# Reading a minibinder's interface with a PilZ domain

The surface in question belongs to a PilZ domain-containing protein from Sphingomonas. It spans several strands and neighboring loops, mixing a phenylalanine and histidines with positively charged side chains. An 80-residue minibinder covers it with its second and third helices.

The target sequence: MPTSVMNVRPQARRKIFQLGELCLGDRSLRVHLLDVSEGGARLHCPTVLSVGTAVTLRWQQENWRAVVVWAGSNKCGVRFIAPLAHSSIEALTAPL

The starting binder sequence: QLAFRRFRNRELRRILIAVYEELRRRGRYQYLQGLAQPKTPRQAYESLDPLIDYHADLVPERVVRRFRRNRAEIKAAVAQ

The predicted pose of the binder on its target:
Amino acid sequence: MPTSVMNVRPQARRKIFQLGELCLGDRSLRVHLLDVSEGGARLHCPTVLSVGTAVTLRWQQENWRAVVVWAGSNKCGVRFIAPLAHSSIEALTAPL
Amino acid sequence: QLAFRRFRNRELRRILIAVYEELRRRGRYQYLQGLAQPKTPRQAYESLDPLIDYHADLVPERVVRRFRRNRAEIKAAVAQ
Repeated sequence: MPTSVMNVRPQARRKIFQLGELCLGDRSLRVHLLDVSEGGARLHCPTVLSVGTAVTLRWQQENWRAVVVWAGSNKCGVRFIAPLAHSSIEALTAPL
Repeated sequence: QLAFRRFRNRELRRILIAVYEELRRRGRYQYLQGLAQPKTPRQAYESLDPLIDYHADLVPERVVRRFRRNRAEIKAAVAQ
């Protein structure tokens, strides 16, 4: 049976603007979360990170283990080791 | 009460005031949360730059142009 939905993403990215912290060993970096899905996030990060770097993304009382999957001069993308809970996505997108 | 009203860099201060007031006027509280009421010029630049880069449509166009025109000067000023 052919698959009929080859280009549909399983989780839509939600556009946000949240101040967070990206932890690398005993160092941490101030970052902004620009969009988020269960599987990953796009970050504004003024420090250039290496692809493959293991990180923990902290936001409020949440800690999410992730890996850097692409990096530019001011931005990077991370993939979460475990998908974010729906409640975390809702908190990130509707913080009131 | 907002610390950035006392920043010495005139352009940074004016842009932040305009951005903050517009986001409040439009009820865009999530984006005010991301600005986090910066206490230093460096923190202010670090929040303002991605806000304008990724969410320029939330900011008056005249303010976006003013920031982009002065970005390098502001960045250099906050690095000192």

All structures and outcomes here are computed, and none has been confirmed by experiment. Each mutant is built on the best design so far, called the reference, and compared with it. Mutations are always in the binder.

## 1. Gln33Tyr + Tyr54Pro

Gln33, in helix 2, grazes target Gln18 and Gln60. Tyr54, in helix 3, packs against target Lys15 and Leu34 and shares a backbone hydrogen bond with that lysine. How does this mutant fare against the reference?

It is predicted to fare far worse, with no reliable placement on the target. Proline removes an aromatic ring and tends to disrupt helices, making it the likelier cause, although the mutations are not separated.

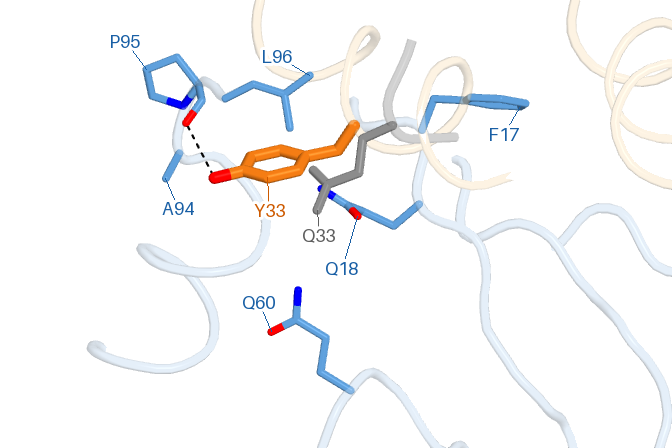
Gln33Tyr near target Phe17, Gln18, Gln60 and Leu96, with the old side chain gray, the new one orange and target residues blue. These views use one predicted model apiece and draw its polar contacts as dashes; the text counts only contacts that most of the models share.

## 2. Pro50Ala

Pro50, in helix 3, rests against target Phe17, His32 and His44. With alanine there, does the binder become less sticky?

No, it is predicted to be about equally sticky, and proline stays. Alanine keeps target Phe17 and His44, while binder Gln30 and Tyr31 add contacts that may offset the loss of target His32.

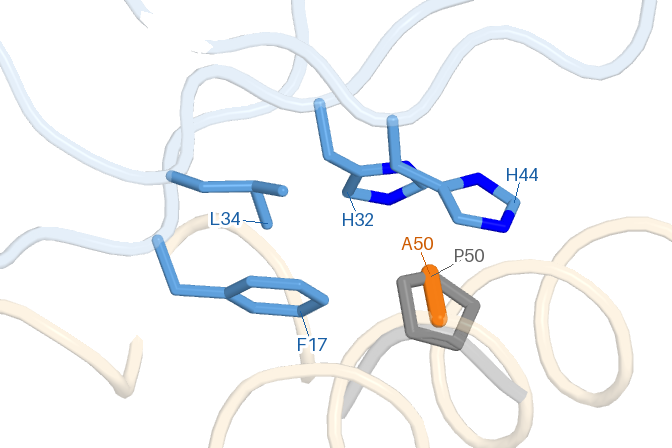
Pro50Ala with target Phe17, His32, Leu34 and His44.

## 3. Gln33Arg + Leu51Tyr

Gln33 only brushes the target, while Leu51, in helix 3, lies against target Phe17. Is this a worse binder than the reference?

Yes, it is predicted to bind worse. Arg33 reaches target Leu96 and Tyr51 keeps target Phe17, but binder Pro50 loses that ring and binder Gly34 loses its hydrogen bond to target His32. Either larger side chain could be unsettling the fit.

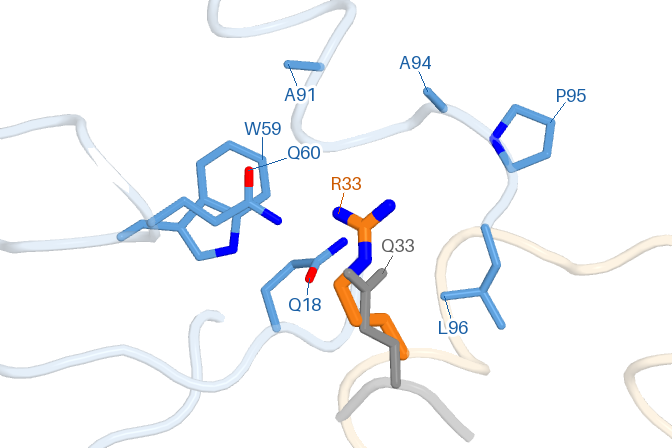
Gln33Arg near target Gln18, Gln60, Pro95 and Leu96.

## 4. Leu51Met

Here the leucine touching target Phe17 changes alone. How does methionine affect predicted binding?

The mutant probably matches the reference, so leucine stays. Met51 also meets target Phe17, and a flexible hydrophobic side chain of similar size seems able to do the same job.

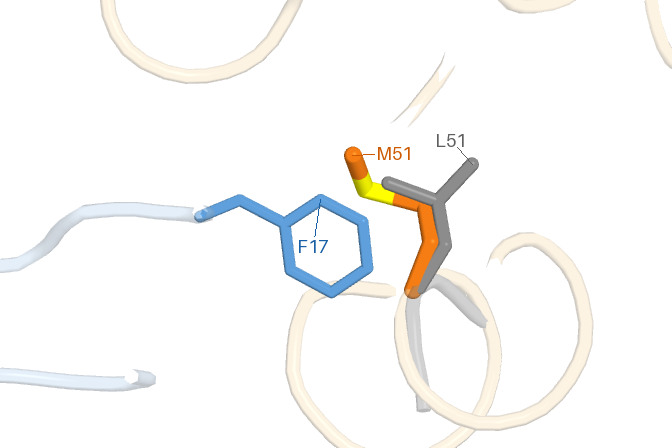
Leu51Met beside target Phe17.

## 5. Pro50Lys

Pro50 sits against target Phe17, His32 and His44. How does a lysine mutant fare?

It fares far worse in the prediction, which yields no trustworthy complex. A long, positive side chain may be hard to accommodate among these rings, especially on a surface already rich in positive charge.

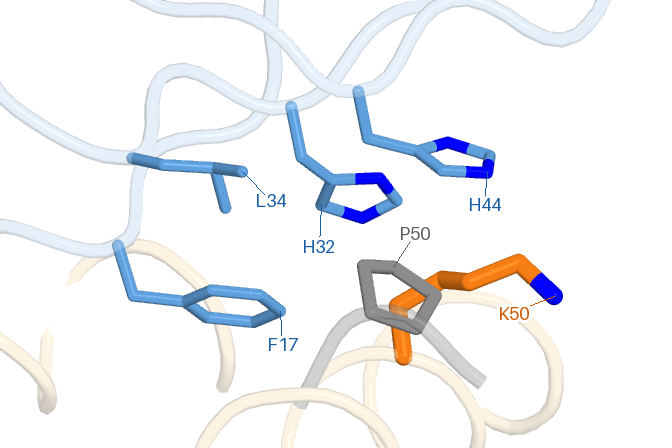
Pro50Lys with target Phe17, His32, Leu34 and His44.

## 6. Asp53Glu

Asp53, in helix 3, forms a salt bridge with target Lys75. Does glutamate make the binder less sticky?

Yes, the prediction is less sticky. Glu53 loses the bridge and merely skims target His44 and Asn74. The charge is unchanged, so the extra carbon probably puts it in the wrong place.

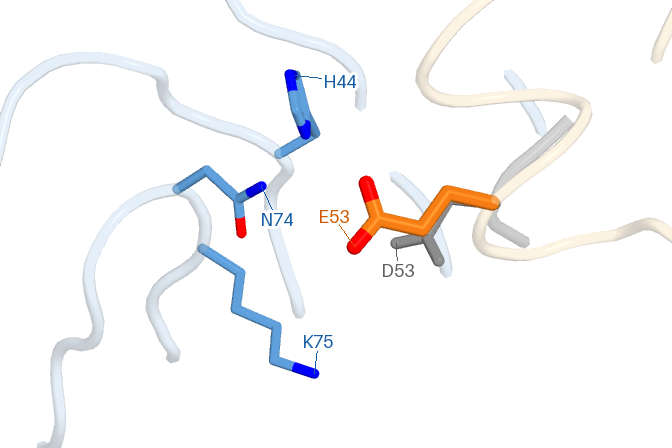
Asp53Glu with target His44, Asn74 and Lys75.

## 7. Tyr31Phe

Tyr31, in helix 2, leans on target Phe17. Is the binder worse without its hydroxyl group?

Yes, it is expected to bind worse. Phe31 touches target Lys15 and Ile16 as well as Phe17, but the hydrogen bonds from binder Gly34 to target His32 and binder Ser47 to target Arg30 disappear. Those losses may outweigh the added packing.

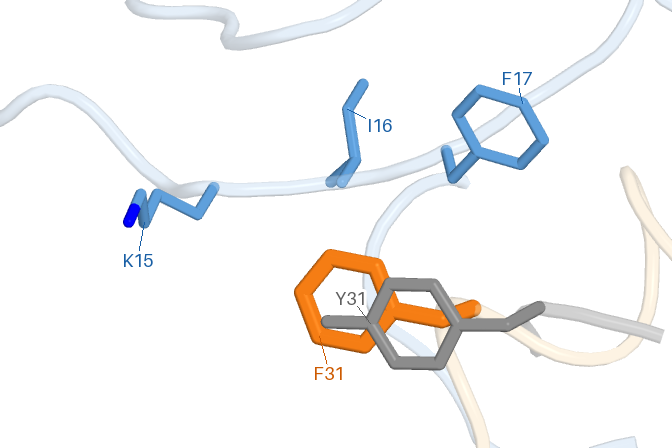
Tyr31Phe with target Lys15, Ile16 and Phe17.

## 8. Gln33Arg + Gly34Leu

Gln33 has little contact, but its helix 2 neighbor Gly34 hydrogen-bonds through its backbone to target His32. What does this pair do to predicted binding?

It probably underperforms the reference. Arg33 grazes target Leu96, and the new leucine packs against target Phe17 and Gln18 without the old hydrogen bond. Glycine may permit a closer approach, though arginine could also be responsible.

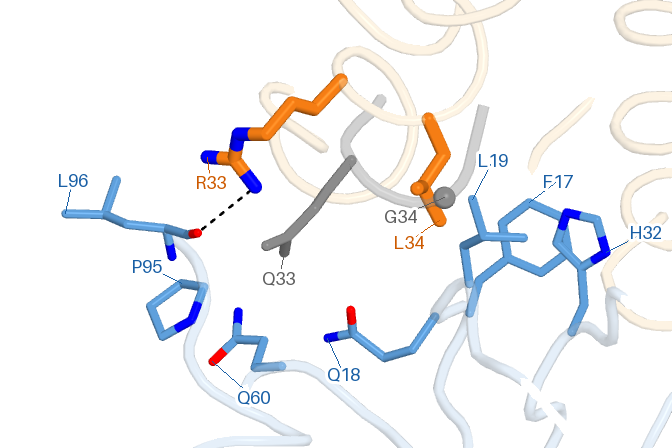
Gly34Leu + Gln33Arg near target Phe17, Gln18, His32 and Leu96.

## 9. Leu35Lys

Leu35, in helix 2, makes only glancing contact with target Phe17 and Arg30. How does the mutant fare with lysine?

It is predicted to fare far worse, and no dependable pose emerges. Such slight contacts hardly explain this. Leucine may support the binder's own packing, which a charge would disturb.

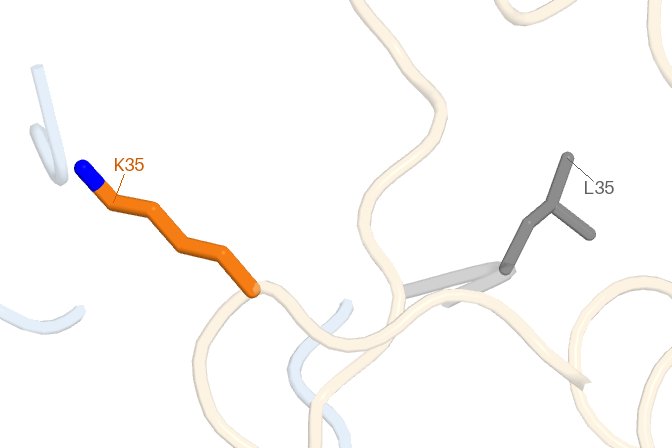
Leu35Lys laid onto the reference pose, with no target residue close enough to draw.

## 10. Gln30Asp + Leu51Ser

Binder Gln30, in helix 2, touches target Ile16 and hydrogen-bonds to the backbone of target Phe17 and Thr93. Leu51 covers target Phe17. Does the binder become less sticky?

Yes, far less by prediction, with no convincing arrangement on the target. Aspartate lacks glutamine's reach and hydrogen-donating amide, while serine offers little hydrophobic surface. Either loss could matter.

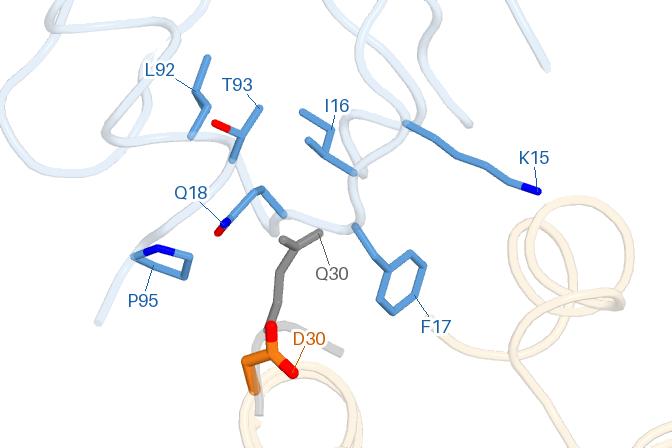
Gln30Asp laid onto the reference pose, near target Ile16, Phe17 and Thr93.

## 11. Gln43Phe

Gln43, in helix 3, packs against target Arg30 and has a backbone hydrogen bond with it. Is the phenylalanine mutant a worse binder?

No, it is predicted to bind better and becomes the reference. Phe43 keeps the packing against target Arg30 and adds target Leu19. Covering that nonpolar surface plausibly repays the lost hydrogen bonding.

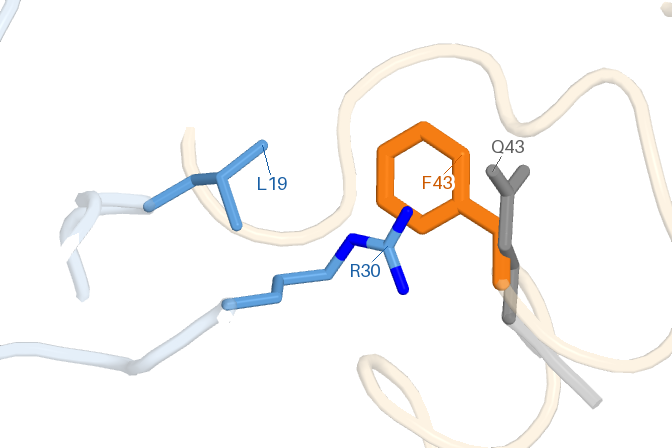
Gln43Phe with target Leu19 and Arg30.

## 12. Tyr31Met

Tyr31 still rests on target Phe17, now in a binder carrying Phe43. How does methionine affect predicted binding?

It probably outperforms the reference, and Met31 is carried forward. It touches both target Phe17 and Leu96, while binder Gln30 gains contact with target Gln18. A flexible chain may fit here more easily than either ring tried.

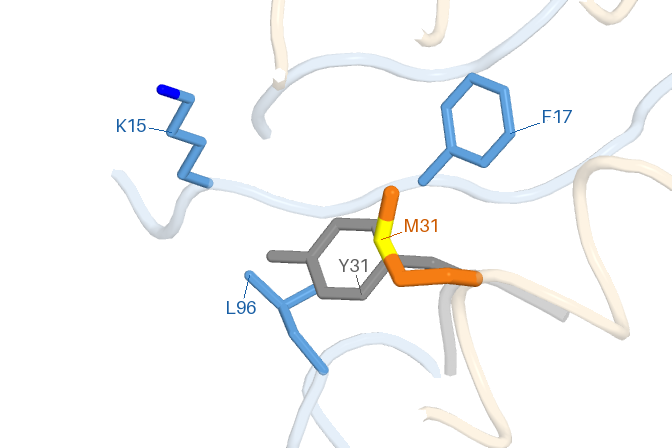
Tyr31Met with target Lys15, Phe17 and Leu96.

## 13. Leu35Ile

Leu35 just brushes target Phe17. How does its isomer fare against the reference?

It fares far worse in the prediction. Ile35 packs against target Phe17, but binder Gln30 loses its hydrogen bonds to the backbone of target Phe17 and Ala94. Branching near the backbone may disturb helix 2. Together with the lysine result, this suggests that leucine's shape matters as well as its hydrophobicity.

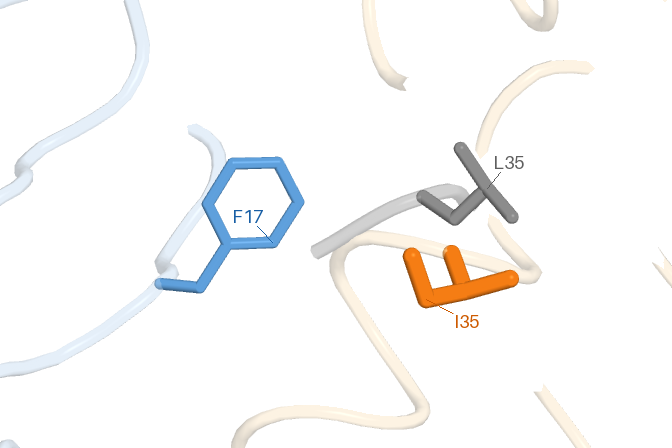
Leu35Ile beside target Phe17.

## 14. Gln33Arg

In the current reference, Gln33 has no persistent target contact. Does arginine alone make the binder less sticky?

Yes, it is predicted to be far less sticky. Arg33 packs against target Leu96 and hydrogen-bonds to its backbone, while binder Gln30 trades its bonds to target Phe17 and Ala94 for others. That rearrangement may be costly, and it suggests arginine contributed to the earlier paired losses.

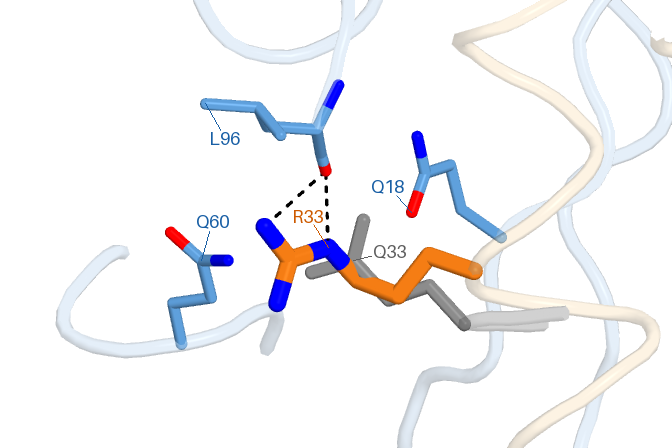
Gln33Arg with target Gln18, Gln60 and Leu96.

## 15. Leu51Phe

Leu51 remains against target Phe17. Is the binder worse with a ring of its own there?

Yes, it is expected to bind far worse. Phe51 keeps the contact, but binder Gln30, Gly34 and Tyr54 lose hydrogen bonds to target Ala94, His32 and Lys15, respectively. The rigid ring probably nudges both helices out of position, whereas methionine could adapt.

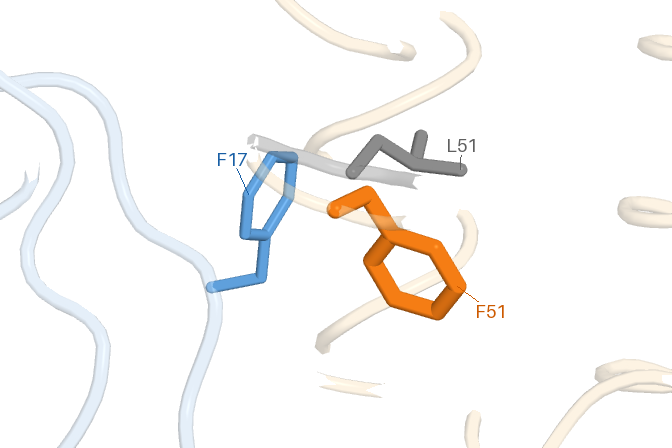
Leu51Phe beside target Phe17.

## 16. Pro50Ala

Pro50 still touches target Phe17, His32 and His44, but the binder now carries Phe43 and Met31. How does alanine affect predicted binding this time?

It probably underperforms the reference by a wide margin. Ala50 retains only target His44, and the salt bridge from binder Glu46 to target Arg30 breaks. A mutation's effect evidently can depend on the rest of the design.

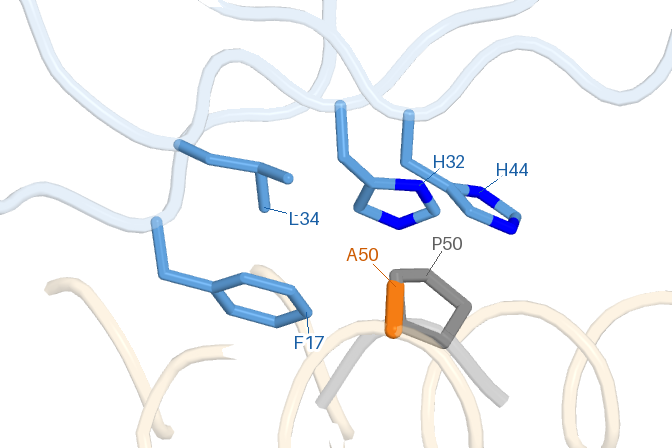
Pro50Ala with target Phe17, His32, Leu34 and His44.

## 17. Pro50Leu

Proline's compact ring meets target Phe17, His32 and His44. How does the larger leucine fare?

It is predicted to fare far worse. Leu50 keeps those partners and adds target Leu34, yet binder Gln30 and Tyr54 lose hydrogen bonds to target Phe17 and Lys15. In this pose, the extra bulk may pry other contacts apart.

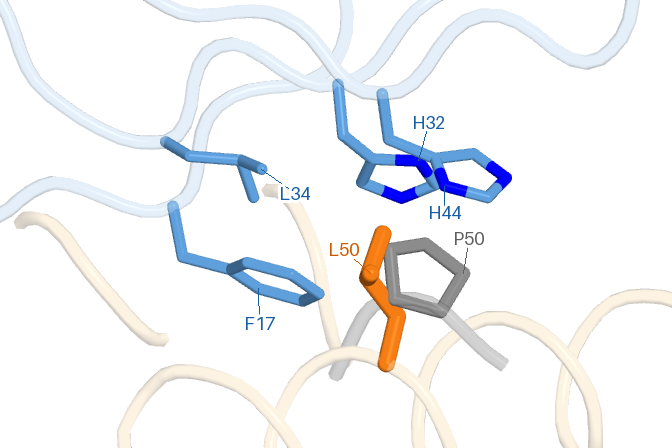
Pro50Leu with target Phe17, His32, Leu34 and His44.

## 18. Glu46Asn + Pro50His

Binder Glu46, in helix 3, forms a salt bridge with target Arg30. Pro50, a turn along, touches target Phe17, His32 and His44. Does the binder become less sticky?

No, it is predicted to become stickier, and this mutant becomes the reference. The pose shifts: Asn46 packs against target His44 and Asn74 and hydrogen-bonds to the latter, while His50 meets target Leu34. Binder Gln30 now forms a backbone bond with target Leu96. The new seating may explain why a larger residue fits at position 50, but neither mutation can be credited alone.

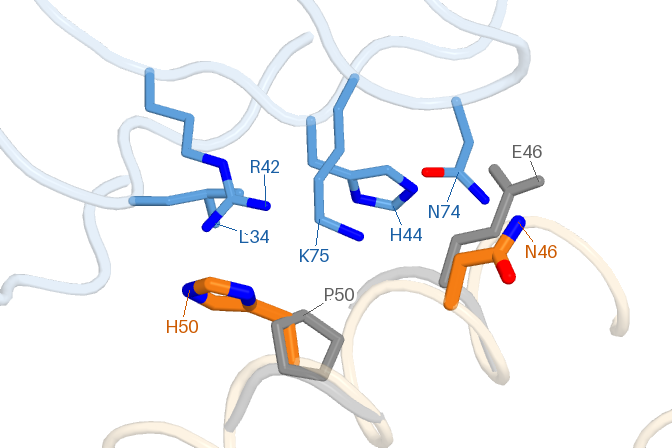
Glu46Asn + Pro50His, with the old binder laid onto the new pose, near target Leu34, His44 and Asn74.

## 19. Phe43Gln

In the shifted pose, Phe43 packs against target His32, His44, Cys45 and Pro46. Is the binder worse with its original glutamine restored?

Yes, it is predicted to bind far worse, so phenylalanine stays. Gln43 finds no lasting partner, the pose moves again, and binder Gln30 loses its hydrogen bond to target Gln18. The ring appears to anchor this arrangement.

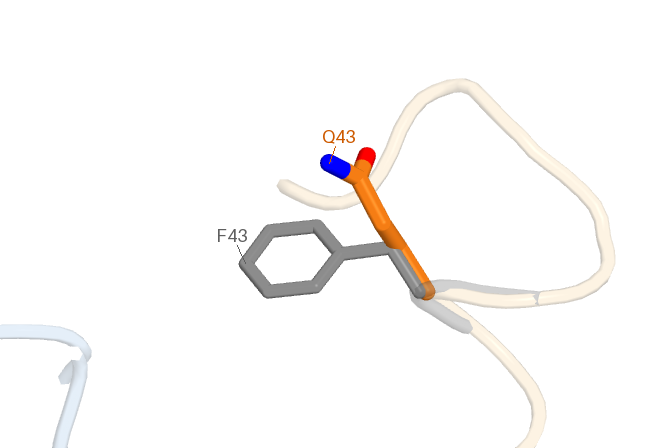
Phe43Gln, with the old binder laid onto the new pose and no target residue close enough to draw.

## What this target wants from a binder

The best design carries Tyr31Met + Gln43Phe + Glu46Asn + Pro50His. It is predicted to bind far better than the starting design, with a confidently modelled interface.

Its sequence: QLAFRRFRNRELRRILIAVYEELRRRGRYQMLQGLAQPKTPRFAYNSLDHLIDYHADLVPERVVRRFRRNRAEIKAAVAQ

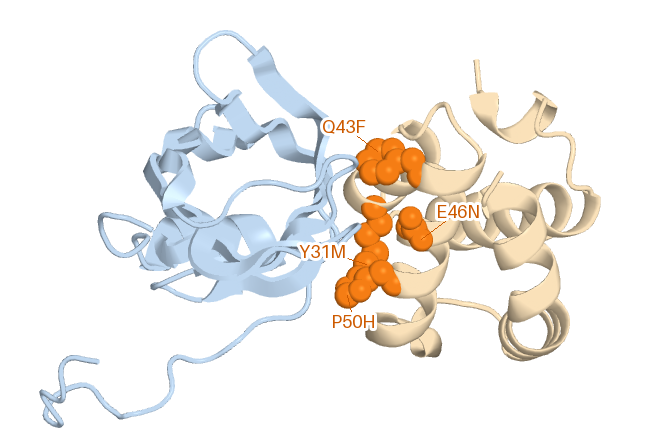
The final complex, with the target pale blue, the binder pale orange and side chains that differ from the start as orange spheres.

The predictions favor an aromatic anchor at binder position 43, against target His32, His44, Cys45 and Pro46. Around target Phe17, they favor moderately sized nonaromatic hydrophobic side chains: methionine at binder position 31 and leucine at 51, where methionine was also tolerated. Binder Asn46 and His50 are favored as a pair, meeting target Asn74, His44 and Leu34.

Polar contacts complete the modelled interface. Binder Gln30 bonds to target Gln18 and Leu96, and binder Gly34 to target His32. Binder Tyr54 bonds to target Asp35 and Arg42, and binder His55 to the backbone of target Ile16. These are worth preserving, though their individual contributions are not isolated.

In the backgrounds tested, the predictions disfavor arginine at binder position 33, lysine or isoleucine at 35, rings at 51 and glutamate at 53. Lone replacements of Pro50 bring no gain. Above all, they warn against judging a side chain by its new contacts, since several mutants touch more of the target locally while losing hydrogen bonds elsewhere.